The starting design is an antibody Fv set against a helix of the propanediol dehydratase reactivation protein from Enterobacteriaceae. All structures and binding outcomes here are computed predictions, not assay measurements.

Target: MESNHNLPAIVITTLGCHISEWQHVLLGIEEEGIPWVVQEQEAGEVIYQAWLAASRSPLLVGIACDREKLIVHYKNLPHQRRFLR

Starting design: VH: DVQLQESGPSLVKPSQTLSLTCSVTGDSIEDDFWSWIRKFPGNRLEYMGYVYDDSLTGYNPSLKSRISITRDTSKNQYYLDLNSVTTEDTATYYCANPLKFYWGQGTLVTVSA VL: DIVLTQSPATLSVTPGNSVSLSCRASQSVNDYLHWYQQKSHESPRLLIKYANELDSGIPSRFSGSGSGTDFTLSINSVETEDFGMYFCQQVQDEPLTFGGGTKLEIK

Structure prediction before any mutation:
Amino acid sequence: MESNHNLPAIVITTLGCHISEWQHVLLGIEEEGIPWVVQEQEAGEVIYQAWLAASRSPLLVGIACDREKLIVHYKNLPHQRRFLR
Amino acid sequence: DVQLQESGPSLVKPSQTLSLTCSVTGDSIEDDFWSWIRKFPGNRLEYMGYVYDDSLTGYNPSLKSRISITRDTSKNQYYLDLNSVTTEDTATYYCANPLKFYWGQGTLVTVSA
Amino acid sequence: DIVLTQSPATLSVTPGNSVSLSCRASQSVNDYLHWYQQKSHESPRLLIKYANELDSGIPSRFSGSGSGTDFTLSINSVETEDFGMYFCQQVQDEPLTFGGGTKLEIK
């Protein structure tokens, strides 16, 4: 029950990186007043993790990143958005 | 409504390649995680792997040297090839999309001489 | 690989009574755990997604709880159509894995 309180939040999964490495992307989200939560993992496929995060997020947006790229996915859309370092 | 339908042989000889097709209707297979899952006699389920696009697949390490999952977007189909099968590969094979909770009906493949 | 251990392996119940099925993960899967029912010769049927979200069309006598490593599927007032196999599945870490299943038998 703890992590499932249904607050409208973007789920961000980090894969072997610190979320601060993507600070400028996060600043945009914070300026819109959109809350986010981070789930940390050591490894994984970044596109899959973005899809998974979107599937869980009440806002239908999922984000995953590793040290090289950050993927933004919108649930039920075939496209994702990529940011490179 | 999205439907997934497995097709292929029901009997394969040991050492051969098991090849199955999943035909998907009601949704495009582009840019999504299309998977194969199998159920052994005795009700154990095993996730085999997925194909996302021509460059991105993910395979269960237990099968990594034997498995290939590919797709043909023009036919809206994706495929399983499992090389060098043994009788231990006898199972019901499902195509599935676990992120969208789609499952095919399953097809039993028996590996026997 | 994340191992999911389901207990008990078999559970016999008289219709009308309630049961709980356990799934324990070898490491945290947060809430990325699903519950499926599978009857003989059928495809798995999704019951609960993300540990506690009842899937559309599933009777309210089914519920899920837990997070992290310890998860429970509860069935209140078991009905005869509820017997069959129950599997948990984690989708957080590759490879995705399933529990060994619990067979629910009607007594």

Numbering runs sequentially along each chain. Binder residues carry the label VH or VL, and unlabelled residues belong to the target.

The heavy chain covers a hydrophobic stretch of the helix. VH Phe33, VH Tyr52, VH Leu56 and VH Leu99 together bury Ile47, Tyr48, Trp51 and Leu52. The light chain surrounds Arg56, with VL Tyr32 and VL Tyr50 resting against it and VL Asp31 and VL Glu53 forming salt bridges. This design is the first baseline, and each variant is compared with the best design so far.

## Variant 1: VH L99I

VH L99I may leave the binder about as potent as the baseline. In CDR-H3, leucine lies against Tyr48, Trp51 and Leu52. Isoleucine keeps the two aromatic partners but loses Leu52, while VL Tyr50 shifts its hydrogen bond from the backbone of Ser55 to the side chain. Equal hydrophobic bulk seems to be enough. The baseline keeps leucine.

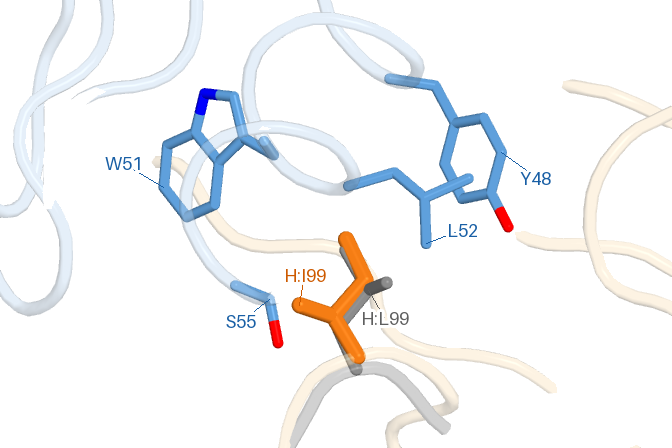
VH L99I beside Tyr48, Trp51 and Leu52, with the old side chain gray, the new one orange and the target's residues blue. Only one of the repeated predictions is pictured each time, with dashes for its possible hydrogen bonds; some don't hold up in repeat predictions, and the text doesn't count them.

## Variant 2: VL Y32D

Given VL Y32D, the model expects weaker binding. This CDR-L1 tyrosine hydrogen-bonds to Gln39 and packs against Gln39, Leu52 and Arg56. Aspartate offers only a salt bridge to Arg56. The pose shifts, VL Asp31 loses its own bridge, and VL Tyr50 loses contacts with Ser55 and Arg56. An ion pair apparently cannot replace the ring's broad surface, and tyrosine stays.

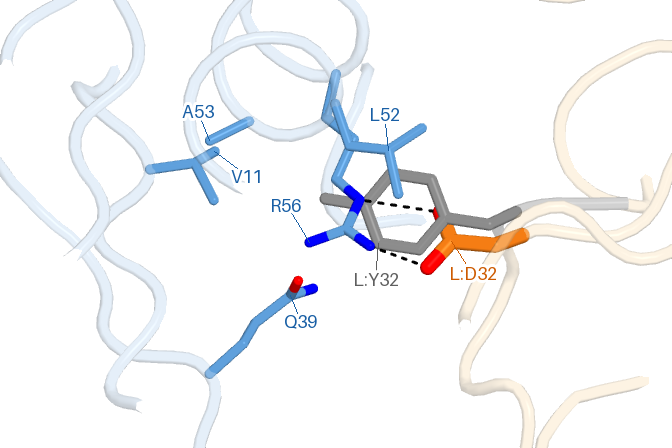
VL Y32D with Gln39, Leu52 and Arg56.

## Variant 3: VH Y52T

The predicted change in binding for VH Y52T is a large decrease. The CDR-H2 tyrosine covers Ile47 and Trp51 and hydrogen-bonds to Gln80. With threonine, the complex cannot be placed reliably, so there are no new contacts to read. The short side chain probably leaves that hydrophobic surface uncovered. The substitution is dropped.

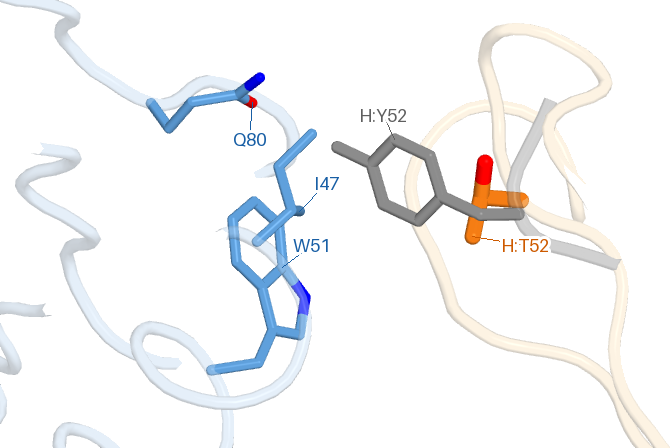
VH Y52T laid onto the earlier design's pose, with Ile47, Trp51 and Gln80.

## Variant 4: VH Y52F

VH Y52F is predicted to make the binder more potent. Phenylalanine preserves the packing on Ile47 and Trp51 and gives up the hydrogen bond to Gln80. Read with the threonine result, this suggests that the ring is what matters. The hydroxyl may cost more to strip of water than its bond repays. This variant becomes the baseline.

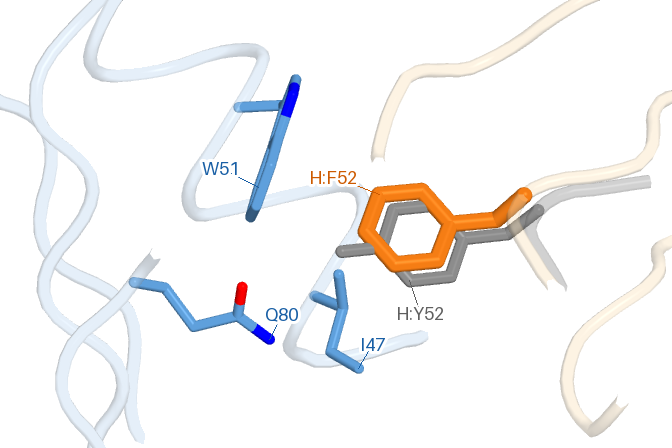
VH Y52F with Ile47, Trp51 and Gln80.

## Variant 5: VL E94R

With VL E94R, expected binding falls sharply. The CDR-L3 glutamate only grazes Glu45 and Tyr48, whereas arginine forms a salt bridge with Glu45 and packs on Tyr48. However, VH Leu56 loses Glu45, VH Leu99 loses Leu52, and VL Tyr32 loses its packing on Gln39. The long side chain may win its contacts by disturbing others. Glutamate stays.

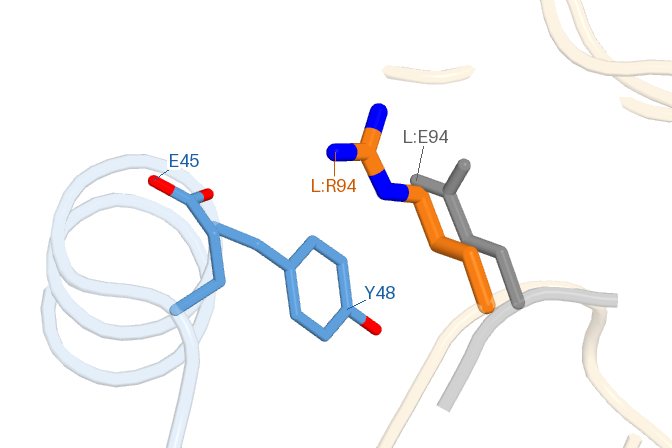
VL E94R near Glu45 and Tyr48, with the old binder laid onto the new pose.

## Variant 6: VL D93S

For VL D93S, the computed change is an increase in binding. The CDR-L3 aspartate just brushes Gln41, and serine makes no lasting contact with the target, so the contacts do not explain the gain. Removing an unpaired charge from the rim is one possibility. The baseline now carries VH Y52F + VL D93S.

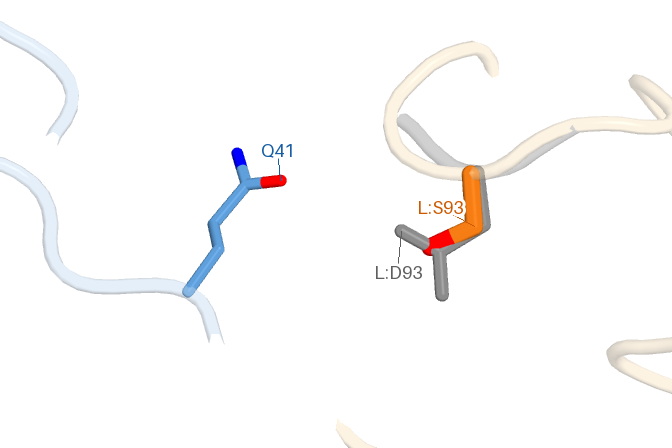
VL D93S beside Gln41.

## Variant 7: VL E53Q

VL E53Q may leave potency essentially unchanged. In the current baseline, this CDR-L2 glutamate rests on His5 rather than pairing with Arg56. Glutamine has no stable partner, while VH Asp31 gains packing on Pro78. The charge seems dispensable, and the baseline is unchanged.

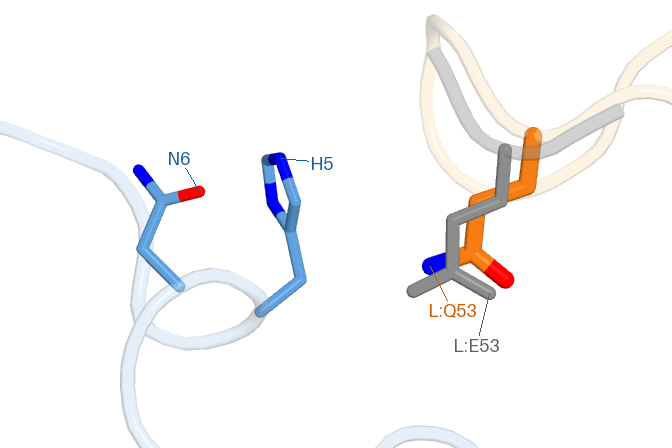
VL E53Q near His5 and Asn6.

## Variant 8: VL E53A

Given VL E53A, the model expects about the same binding. Alanine removes most of the side chain and, with it, the contact with His5. That contact therefore appears to contribute little. The substitution is not carried forward.

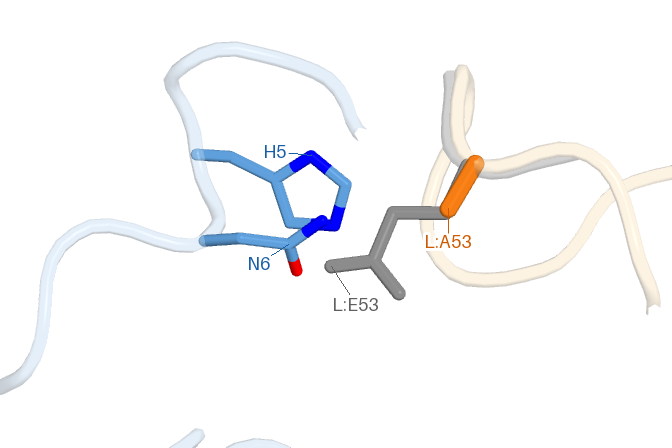
VL E53A near His5 and Asn6.

## Variant 9: VL Q92Y

The predicted effect of VL Q92Y is a decrease in binding. In CDR-L3, both glutamine and tyrosine pack on Gln41 and hydrogen-bond through their backbone to Gln49. The contacts offer no explanation, although a rigid ring may suit this polar edge less well than a flexible amide. Glutamine stays.

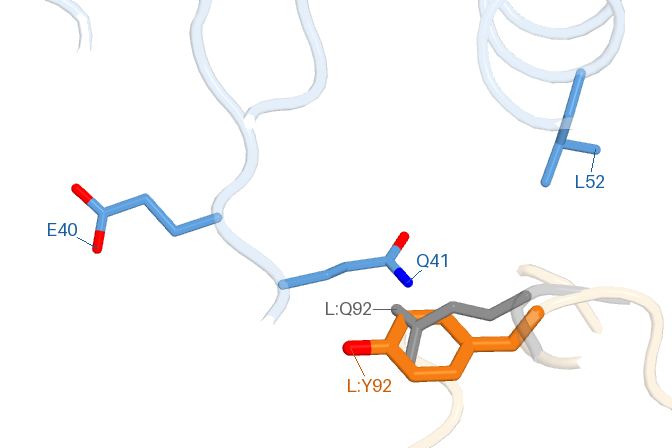
VL Q92Y with Glu40, Gln41 and Leu52.

## Variant 10: VL V91E

VL V91E is predicted to make the binder less potent. The backbone of this CDR-L3 valine hydrogen-bonds to Tyr48. Glutamate gives that up, packs on Leu52, and engages Arg56 through a salt bridge and a backbone hydrogen bond.

The pose shifts and new contacts form elsewhere, but VL Asp31 loses Arg56, VL Tyr32 loses Leu52, and VL Gln92 loses Gln41. As with VL Y32D, an added acid seems to displace the existing partner of Arg56. Valine is retained.

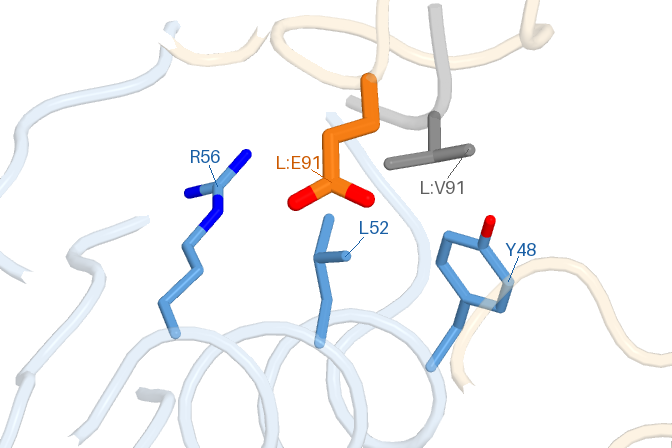
VL V91E with Tyr48, Leu52 and Arg56.

## Variant 11: VH K100E

With VH K100E, the model expects diminished binding. The CDR-H3 lysine hardly reaches Asn76, while glutamate pairs with Lys75 and packs on Trp51. CDR-H1 picks up contacts with His79 and Phe83, but VH Phe52 leaves Trp51 and VL Tyr50 loses its bond to the Ser55 backbone. These central contacts are probably worth more than the peripheral gains. Lysine stays.

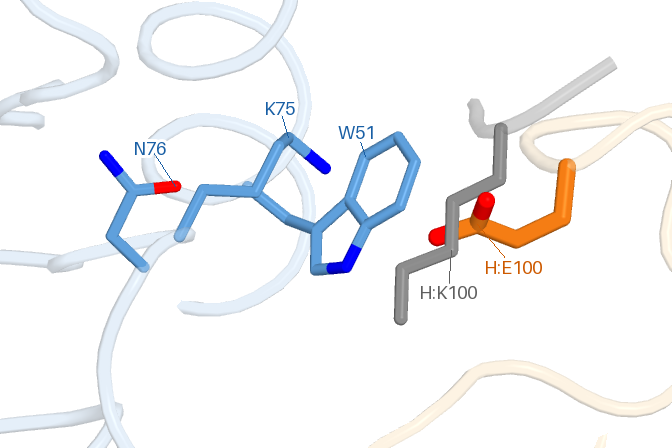
VH K100E with Trp51, Lys75 and Asn76.

## Variant 12: VL E94R

The computed change for VL E94R, now on the baseline that includes VL Ser93, is a large decrease in binding. Arginine again turns glancing contacts into a salt bridge with Glu45 and packing on Tyr48. VH Asp32 gains Trp51, but VH Leu56 loses both Glu45 and Ile47, and VL Tyr50 loses the Ser55 backbone. VH Leu56 parts from Glu45 in both arginine variants, which suggests competition for that spot. The substitution is dropped.

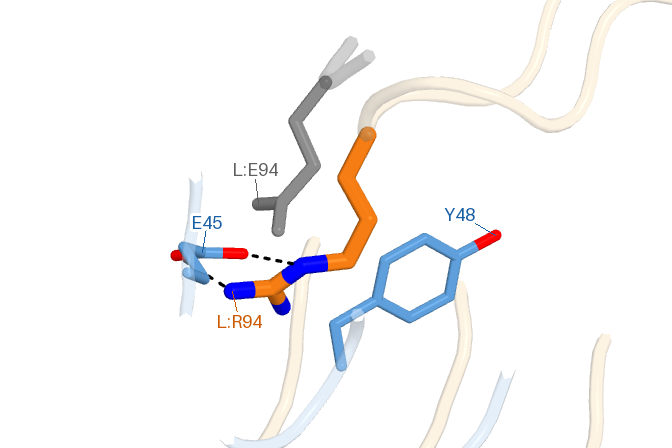
VL E94R with Glu45 and Tyr48.

## Variant 13: VL Y32M

VL Y32M may render the binder less potent than the baseline. Methionine packs on Leu52 and Arg56, just as tyrosine now does, and VL Gln92 gains a hydrogen bond to Gln41. The partners alone do not account for the loss, but a flexible chain may support the arginine less well than a flat ring. Tyrosine is kept.

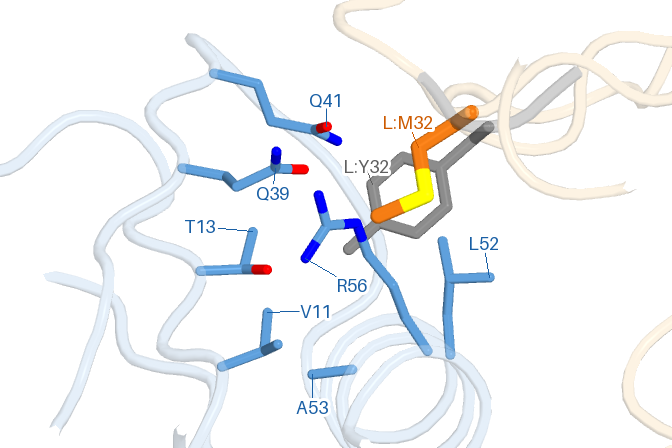
VL Y32M with Gln39, Leu52 and Arg56.

## Variant 14: VL Y32H

Given VL Y32H, expected binding is weaker. Histidine keeps Leu52 but loses Arg56, and VL Gln92 exchanges its packing on Gln41 for a hydrogen bond. Together with the aspartate and methionine results, this suggests that the site needs a large, electron-rich ring spanning both Leu52 and Arg56. Tyrosine remains.

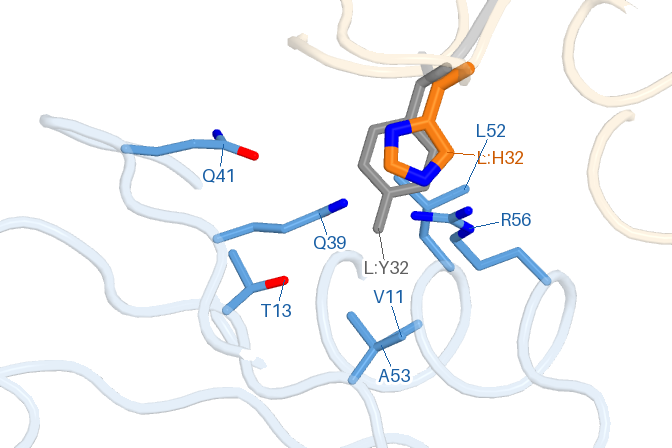
VL Y32H with Gln41, Leu52 and Arg56.

## Variant 15: VH D31V

For VH D31V, the predicted change is a decrease in binding. The CDR-H1 aspartate now only skims Trp51 and Pro78, whereas valine packs on Pro78. VL Glu53 also regains its salt bridge with Arg56, and VL Glu94 packs on Tyr48. These gains leave the result unexplained, though a hydrophobic group may be poorly suited to the rim. Aspartate stays.

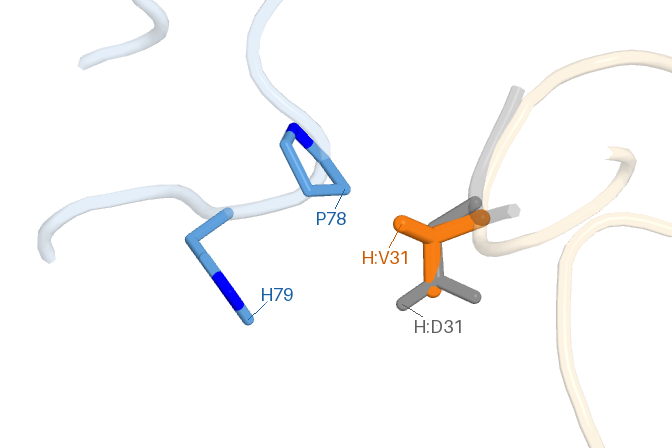
VH D31V near Pro78 and His79.

## Variant 16: VH L99V

VH L99V is predicted to make the binder far less potent. Valine still touches Tyr48, Trp51 and Leu52, but the backbone hydrogen bond that leucine now makes to Ser55 is gone. Trp51 loses VH Phe52 and meets VH Asp32 and VH Lys100 instead, while VL Tyr50 loses the Ser55 backbone.

Isoleucine, which is also branched next to the backbone, was tolerated on the starting design, so lost volume is the likelier cause. Leucine is retained.

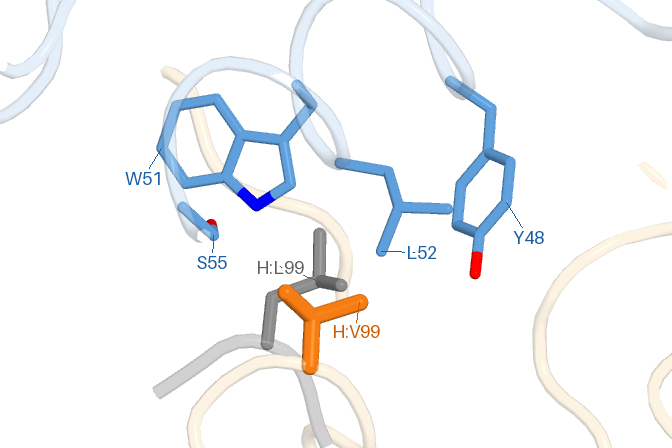
VH L99V with Tyr48, Trp51, Leu52 and Ser55.

## Variant 17: VL E53L

With VL E53L, the model expects largely unaltered binding. Leucine gives up the glutamate's contact with His5 and finds no lasting replacement. Polar, small and hydrophobic substitutions all fare alike here, as befits a peripheral position. The baseline is unchanged.

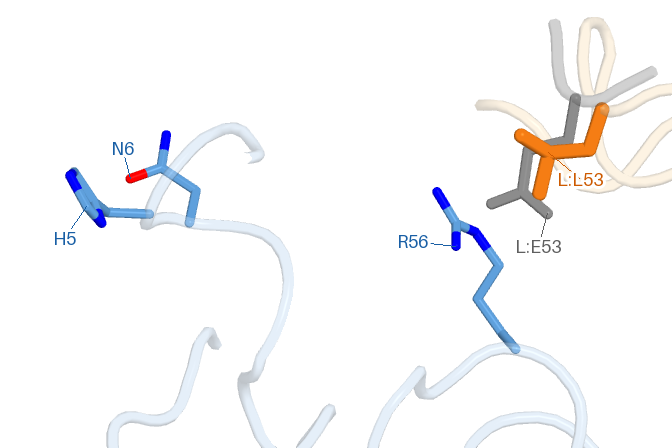
VL E53L with His5, Asn6 and Arg56.

## The resulting design

The best design is variant 6, which carries VH Y52F + VL D93S. Its predicted binding is far better than that of the starting design, and the modelled interface is moderately confident.

Final design: VH: DVQLQESGPSLVKPSQTLSLTCSVTGDSIEDDFWSWIRKFPGNRLEYMGYVFDDSLTGYNPSLKSRISITRDTSKNQYYLDLNSVTTEDTATYYCANPLKFYWGQGTLVTVSA VL: DIVLTQSPATLSVTPGNSVSLSCRASQSVNDYLHWYQQKSHESPRLLIKYANELDSGIPSRFSGSGSGTDFTLSINSVETEDFGMYFCQQVQSEPLTFGGGTKLEIK

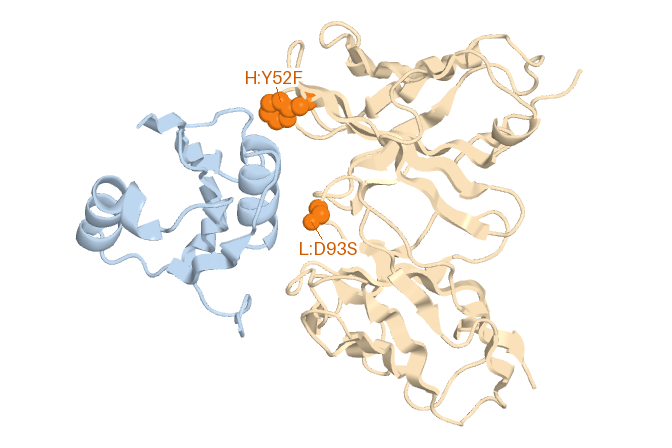
The whole final complex, with the target pale blue, the binder pale orange and the side chains of VH Y52F + VL D93S as orange spheres.

## What this target wants

The predictions favor close hydrophobic cover over Ile47, Tyr48, Trp51 and Leu52. This means an aromatic ring at VH 52, preferably phenylalanine, and a side chain of leucine's size at VH 99. VH Phe33 and VH Leu56 complete the patch, although neither was varied.

Around Arg56, they favor tyrosine at VL 32, alongside the salt bridge from VL Asp31 and the hydrogen bonds from VL Tyr50 to the helix. In CDR-L3, they favor keeping VL Val91 and VL Gln92, whose backbones bond to Tyr48 and Gln49, and placing serine rather than aspartate at VL 93. VL 53 tolerates varied side chains.

They disfavor shrinking the central side chains, adding a ring at VL 92, or putting valine at VH 31. They also disfavor new salt bridges that unsettle existing contacts: acids at VL 32, VL 91 and VH 100, and above all arginine at VL 94, each form an ion pair yet weaken predicted binding.